Side-chain replacements in a nanobody against an Aurantimonas DUF2019 protein

The starting design is a 119-residue nanobody modelled against a mostly helical surface of a DUF2019 domain-containing protein from Aurantimonas.

Target sequence: MTLVSEKNLGGMAVDELLAAYVALCLRQFDANEVEDSRRYNATFPIVMAIETELESRAGDQRRALMGLFDHPNIQVRPQAARACRSVAPVAAAALLEEIRASQRFPQAADAGMWLRGARRDAAKRKH

Starting design: QVQLAETGGGLVQPGGARTLSCAASESISSFELMGWYRQAPGKPRELVAEIDRDGDTEYGDSLKGRFTISRDNAANTVNLQMNNLAPEDTALYYCNAIWSGGFYRSNYWGQGTQVTVSS

Structure prediction before any mutation:
């Protein structure tokens, strides 16, 4: 598979970035099914680069990832919610809580970690 | 790219002790949160312990204070000391780490290390 390069993201339309994002999440799903953490972890530099590119676009186009909140795949939904935490905090937290409660692993564990991380961030800002 | 490697698993007698270590390919200061989860066959993957960049810790509810998580900055590891092990502690133990770059908080997993407490 030819991976999307960080250098090519600036020329992609938002819909193309979303399609690449979904493809990476599905690669994460497949990696989890065969317990291949190396392949799972390797997706994150490009996942993060897509999120950074969307953020840099006018109006913060990370909000376009909210369209993935009802995606049928269990890996796509929580990744999109994680990425939308600052642009749609209430909706993102609600979806992460739903995934945490689903007891489907590892996605429920990921969601729990992200929710606890957000709680820790809020607590530290009060200091 | 970030990779995590667990060591220290194996067979242990009831009442025994074991220390698990998680080595990261990046400095552990690059992670906002690192931790340990465990999963026995057919069971949920559950939090065992986690530690944040400031050293604040959280533990799973059922561990009765038998487990301690710590950072070792010199060794670049996060360690889980497990005492008074019982058969119910038998599981595959996973290290995880949440990368602190930007606002996206990527979550990385290790392959896991098996701990088996003989009955």

Numbering runs sequentially along each chain, not by an antibody scheme, and residues are the binder's unless marked as the target's. The CDR3 loop lies across target Phe44, Met48, Met113 and Trp114, with framework residues extending the interface. Acidic side chains in CDR2 pair with target Arg116, Arg119, Arg120 and Lys124.

All structures and outcomes here come from computation rather than measurement. Each design is compared with the parent sequence, the best one up to that point.

Asn107 hydrogen-bonds to target Asp110 and rests against target Met113 and Trp114. Would N107V strengthen the binder's grip?

Prediction: No, the modelled grip weakens, and the parent sequence stays. Valine touches the same residues but cannot form the side-chain hydrogen bond, a loss that seems to go uncompensated in this version of the loop.

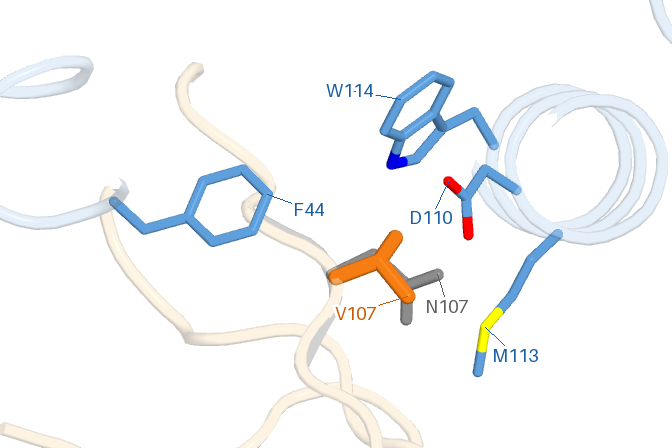
N107V, with the old side chain gray, the new one orange, and target Phe44, Asp110, Met113 and Trp114 blue. Dashes in these pictures mark polar contacts in a single prediction; some don't hold up in repeat predictions, and the text doesn't count them.

Ile98 touches target Met113, and Tyr108 lies against target Asn41 and Phe44. What does I98V+Y108L do to binding?

Prediction: It greatly weakens predicted binding and is dropped. Both smaller side chains keep their partners. They may fill the space less well, though their effects cannot be separated here.

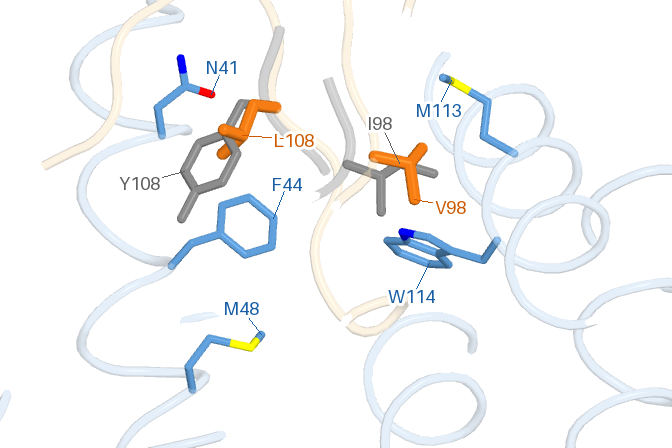
I98V+Y108L with target Asn41, Phe44 and Met113.

Phe103 only grazes target Arg62 and Arg85. Is it true that F103G would leave binding unaffected?

Prediction: No, computed binding rises, and Gly103 joins the parent sequence. Its backbone hydrogen-bonds to target Arg85, while Arg105 gains a hydrogen bond to target Thr52. Shedding a little-used ring probably lets the loop settle closer.

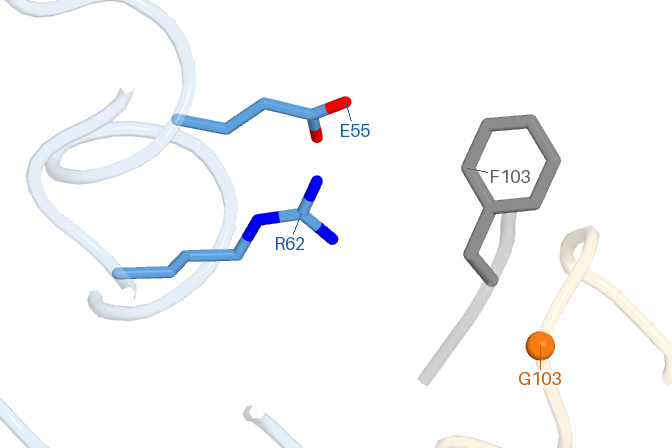
F103G with target Glu55 and Arg62.

Gly101, also in CDR3, has no lasting contact with the target. In which direction does G101Y shift affinity?

Prediction: Downward; expected affinity drops sharply, so glycine stays. Tyrosine finds no steady partner either, and the contacts hardly explain so large a loss. The loop may need glycine's backbone freedom here.

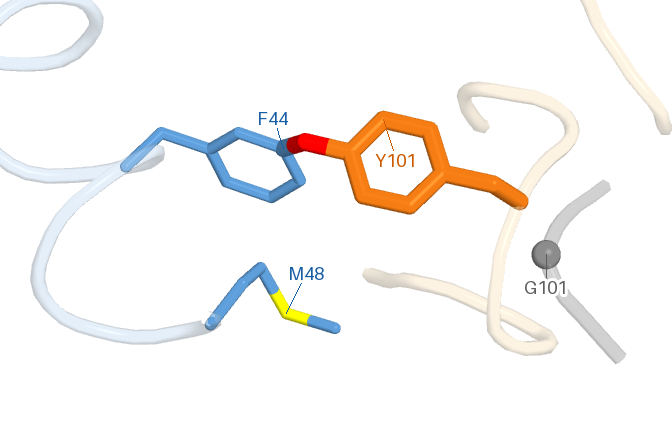
G101Y with target Phe44 and Met48.

Ser106 touches target Phe44, while Asn107 hydrogen-bonds to target Asp110 and meets target Trp114. Does S106N+N107V make the association less stable?

Prediction: No, the modelled association becomes more stable, and both replacements are kept. Asn106 holds on to target Phe44 and adds a hydrogen bond to target Arg82, while Val107 leans on target Asp110. The new bond may offset the one valine gives up, although Gly103 has also arrived since valine was tried alone.

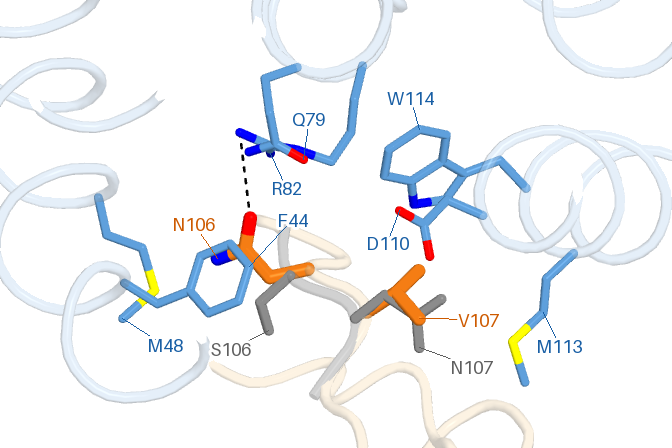
S106N+N107V with target Phe44, Arg82 and Asp110.

Asp56 in CDR2 forms a salt bridge with target Lys124 and a backbone hydrogen bond with target Arg120. Would D56H strengthen the grip?

Prediction: No, predicted binding stays roughly where it was, and Asp56 remains. Histidine loses both contacts, suggesting they contribute little, as is common for charge pairs exposed to water.

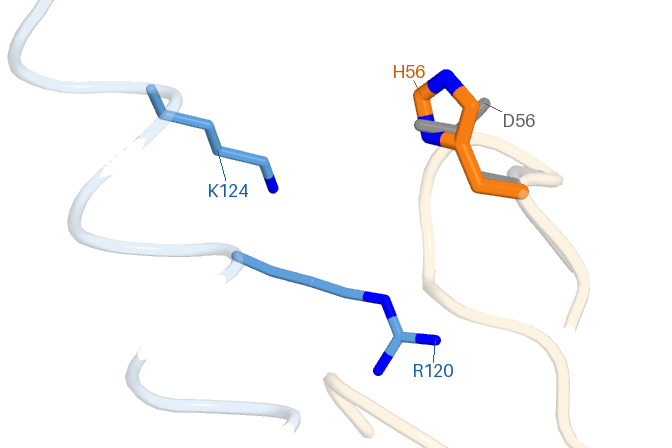
D56H with target Arg120 and Lys124.

Glu58 in CDR2 pairs with target Arg120. Tyr104 touches target Met48 and Glu51 and hydrogen-bonds to target Thr52 and Arg82. Arg105 pairs with target Asp121 but sits near the like-charged target Arg85. What does E58Y+Y104R+R105G do to binding?

Prediction: It strengthens computed binding, and all three enter the parent sequence. Tyr58 rests against target Arg116. Arg104 keeps the old contacts and adds a salt bridge to target Glu55, despite nearby target Arg62, and the Gly105 backbone bonds to target Trp114. The positive charge may be better placed at 104, but no single replacement can take the credit.

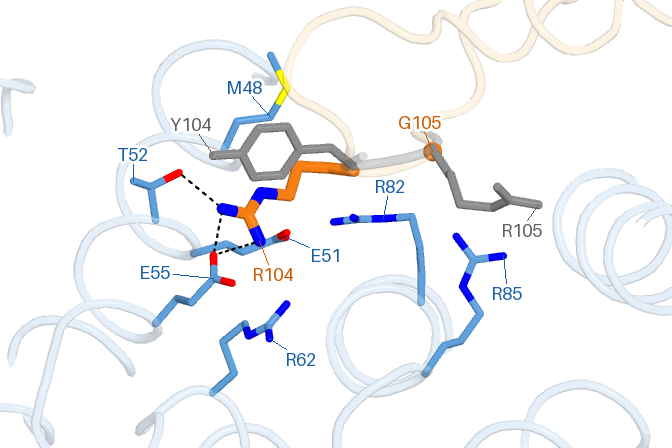
Y104R+R105G with target Glu51, Glu55, Arg62 and Arg85.

Asp52 in CDR2 forms salt bridges with target Arg120 and Lys124. Is it true that D52Y would leave binding unaffected?

Prediction: Yes, modelled binding is essentially unaffected, and the parent sequence stands. Tyrosine lies against target Arg120, which now pairs with Asp54 and Asp56. These neighbouring acids appear to cover for the missing charge.

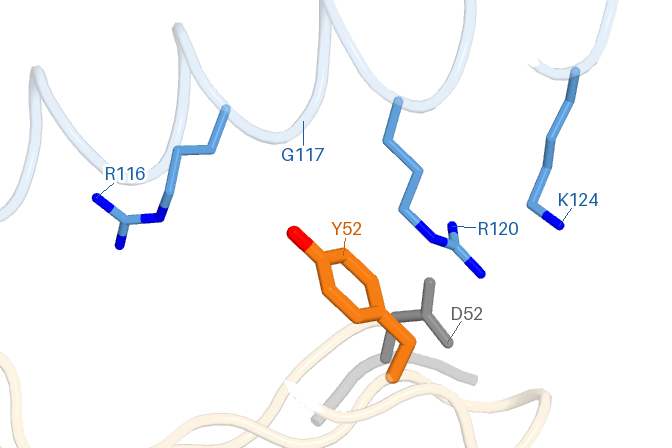
D52Y with target Arg116, Arg120 and Lys124.

Val107 nestles against target Asp110, Met113 and Trp114, and Tyr108 against target Asn41 and Phe44. Which way does V107I+Y108R shift affinity?

Prediction: Downward; predicted affinity falls steeply, and neither is kept. Both new residues retain those partners, but framework Gln3 loses target Arg38 and Asn41. Crowding at 107 or loss of the ring at 108 could be responsible.

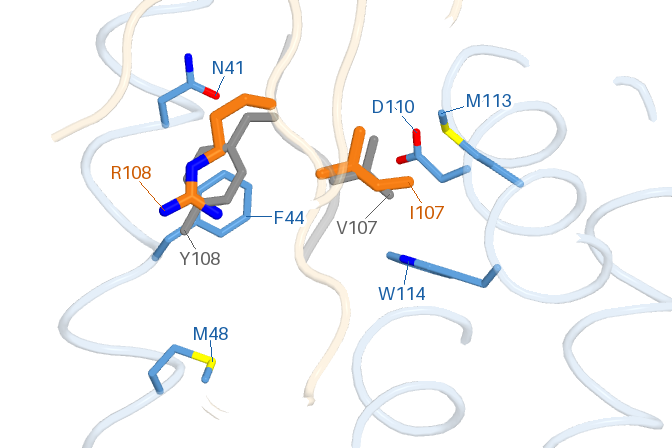
V107I+Y108R with target Asn41, Phe44, Asp110 and Trp114.

Asp52 pairs with target Arg120 and Lys124, and Asp54 with that same lysine. Does D52P+D54E make the association less stable?

Prediction: No, computed stability is about the same, and the parent sequence is unchanged. Proline touches target Arg120, and glutamate preserves the bridge to target Lys124. Again, the charge at 52 looks dispensable.

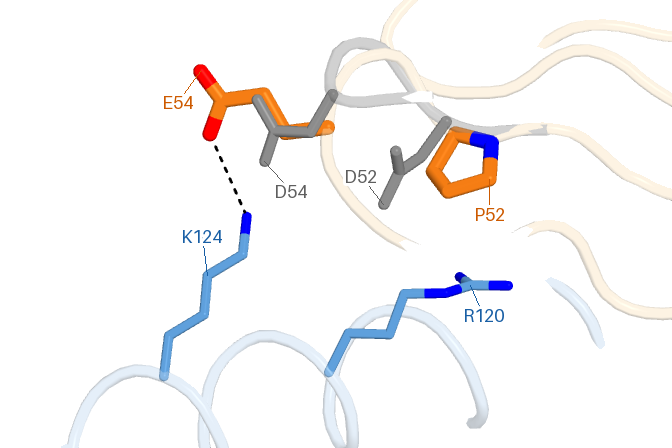
D52P+D54E with target Arg120 and Lys124.

Asp54 pairs with target Lys124, while Asn96 and Ile98, early in CDR3, touch target Met113. Would D54A+N96L+I98W strengthen the grip?

Prediction: No, the expected grip weakens, and the design is set aside. Ala54 loses contact, Leu96 stays on target Met113, and Trp98 spreads from there to target Trp114, Gly117, Ala118 and Asp121. Framework Tyr37 loses target Met113 and Arg116, so the added bulk may displace useful contacts.

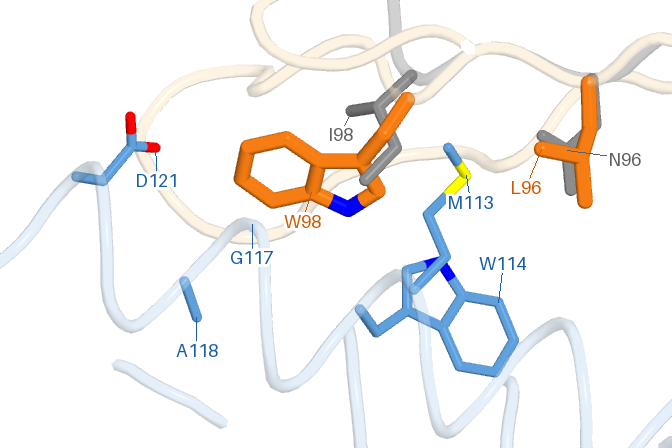
N96L+I98W with target Met113, Trp114 and Asp121.

Asp54 and Asn96 meet target Lys124 and Met113 respectively, and Trp99 brushes target Met48. What does D54E+N96R+W99I do to binding?

Prediction: It severely weakens modelled binding and is not kept. The nanobody sits differently: Glu54 pairs with target Arg120, Arg96 touches target Pro106 and pairs with target Asp110, and Ile99 has no steady partner. Since D54E was tolerated alongside D52P, the CDR3 replacements are the likelier cause.

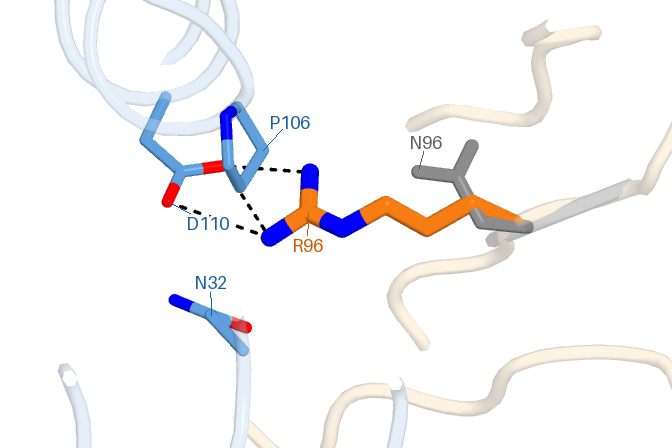
N96R with target Asn32, Pro106 and Asp110, the old binder overlaid on the new pose.

Tyr108 rests on target Asn41 and Phe44. Is it true that Y108R alone would leave binding unaffected?

Prediction: No, predicted binding drops greatly, so tyrosine stays. Arginine touches target Ser37 and hydrogen-bonds to target Asn41 but leaves target Phe44, and Gln3 again loses its contacts. This replacement could account for the V107I+Y108R result. With leucine also appearing in a much poorer design, the site seems to prefer an aromatic ring.

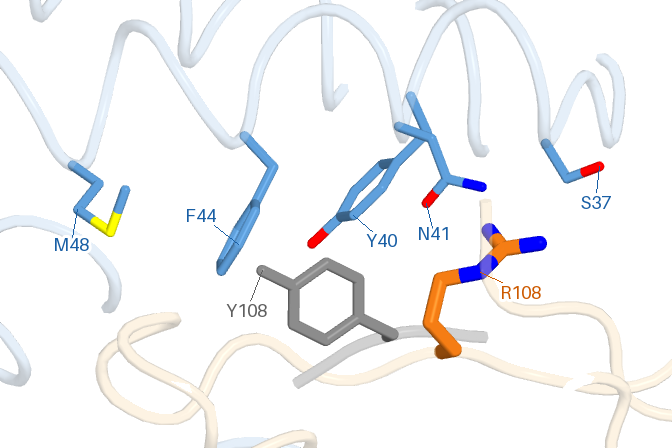
Y108R with target Ser37, Asn41 and Phe44.

Glu32 in CDR1 has no consistent target partner. In which direction does E32Q shift affinity?

Prediction: Neither; expected affinity is about unchanged, and Glu32 remains. Glutamine also stays out of contact, which probably explains why removing the charge matters little.

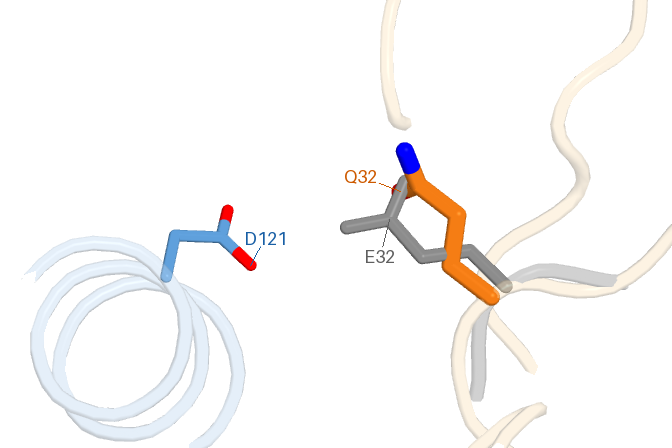
E32Q with target Asp121.

Gly101 now skims target Met48, and Val107 sits against target Asp110, Met113 and Trp114. Does G101L+V107Y make the association less stable?

Prediction: Yes, the computed association is far less stable, and both are discarded. Leu101 lies against target Met48, and Tyr107 hydrogen-bonds to target Tyr40, Gln75 and Asp110, but Gly105 loses its bond to target Trp114. Either larger residue might distort the loop, and the result echoes G101Y.

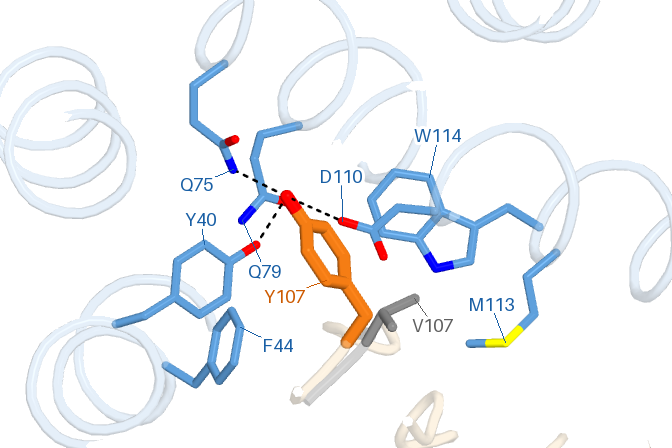
V107Y with target Tyr40, Gln75, Asp110 and Trp114.

Trp99 grazes target Met48, Arg104 reaches along target Met48, Glu51 and Thr52 to Glu55, and Val107 touches target Asp110, Met113 and Trp114. Would W99Y+R104Y+V107D strengthen the grip?

Prediction: No, the modelled grip is much weaker, and the parent sequence stays. Tyr99 meets target Phe44, and Tyr104 swings toward target Gly117, Ala118 and Asp121, giving up the salt bridge. Asp107 hydrogen-bonds to target Tyr40 but puts a negative charge beside target Asp110. Repulsion is a plausible contributor, though it is not isolated.

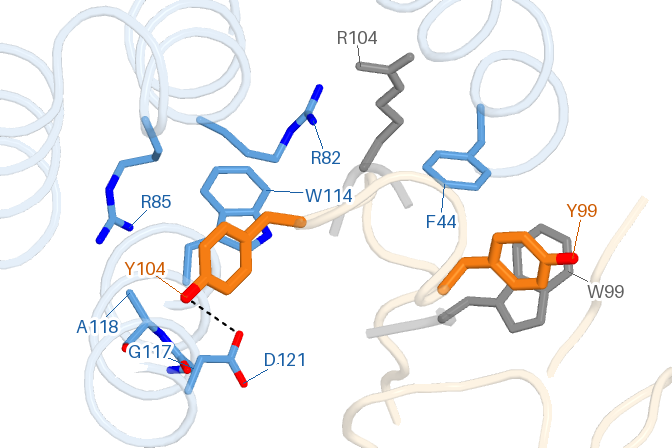
W99Y+R104Y with target Phe44, Gly117, Ala118 and Asp121.

The best design overall carries E58Y+F103G+Y104R+R105G+S106N+N107V. Its predicted binding is far better than that of the starting design, and its interface is modelled with confidence.

Final design: QVQLAETGGGLVQPGGARTLSCAASESISSFELMGWYRQAPGKPRELVAEIDRDGDTYYGDSLKGRFTISRDNAANTVNLQMNNLAPEDTALYYCNAIWSGGGRGNVYWGQGTQVTVSS

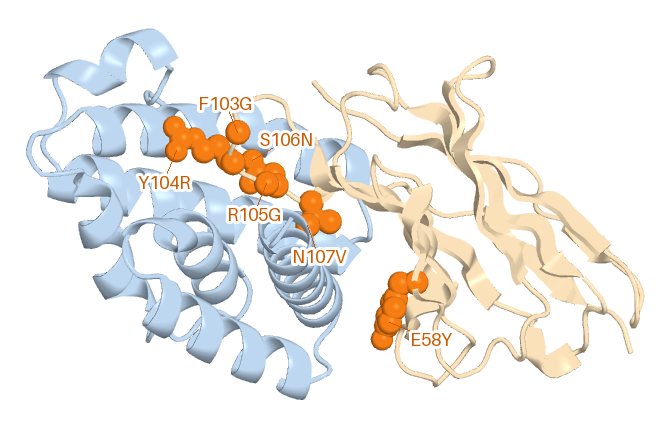
The final complex, with the target pale blue, the binder pale orange, and side chains that differ from the start as orange spheres.

The predictions favor an interface carried by CDR3 and supported by framework Gln3, Tyr37, Trp109 and Gln111, which were never varied. They favor aromatic Tyr108 against target Asn41 and Phe44, and glycine at 101 and 103. Other preferences come as sets: hydrogen-bonding Asn106 with compact Val107, and positive Arg104 near target Glu55 together with Gly105 and Tyr58. Modest side chains at 96 and 98 appear to suit target Met113. CDR2 remains acidic opposite target Arg116, Arg120 and Lys124, though the charge at 52 or 56 can be spared.

The predictions argue against bulk at 101 and arginine at 108. Less certainly, because the replacements came in groups, they also disfavor arginine at 96, tryptophan at 98, and a large or acidic residue at 107, even where these add new contacts.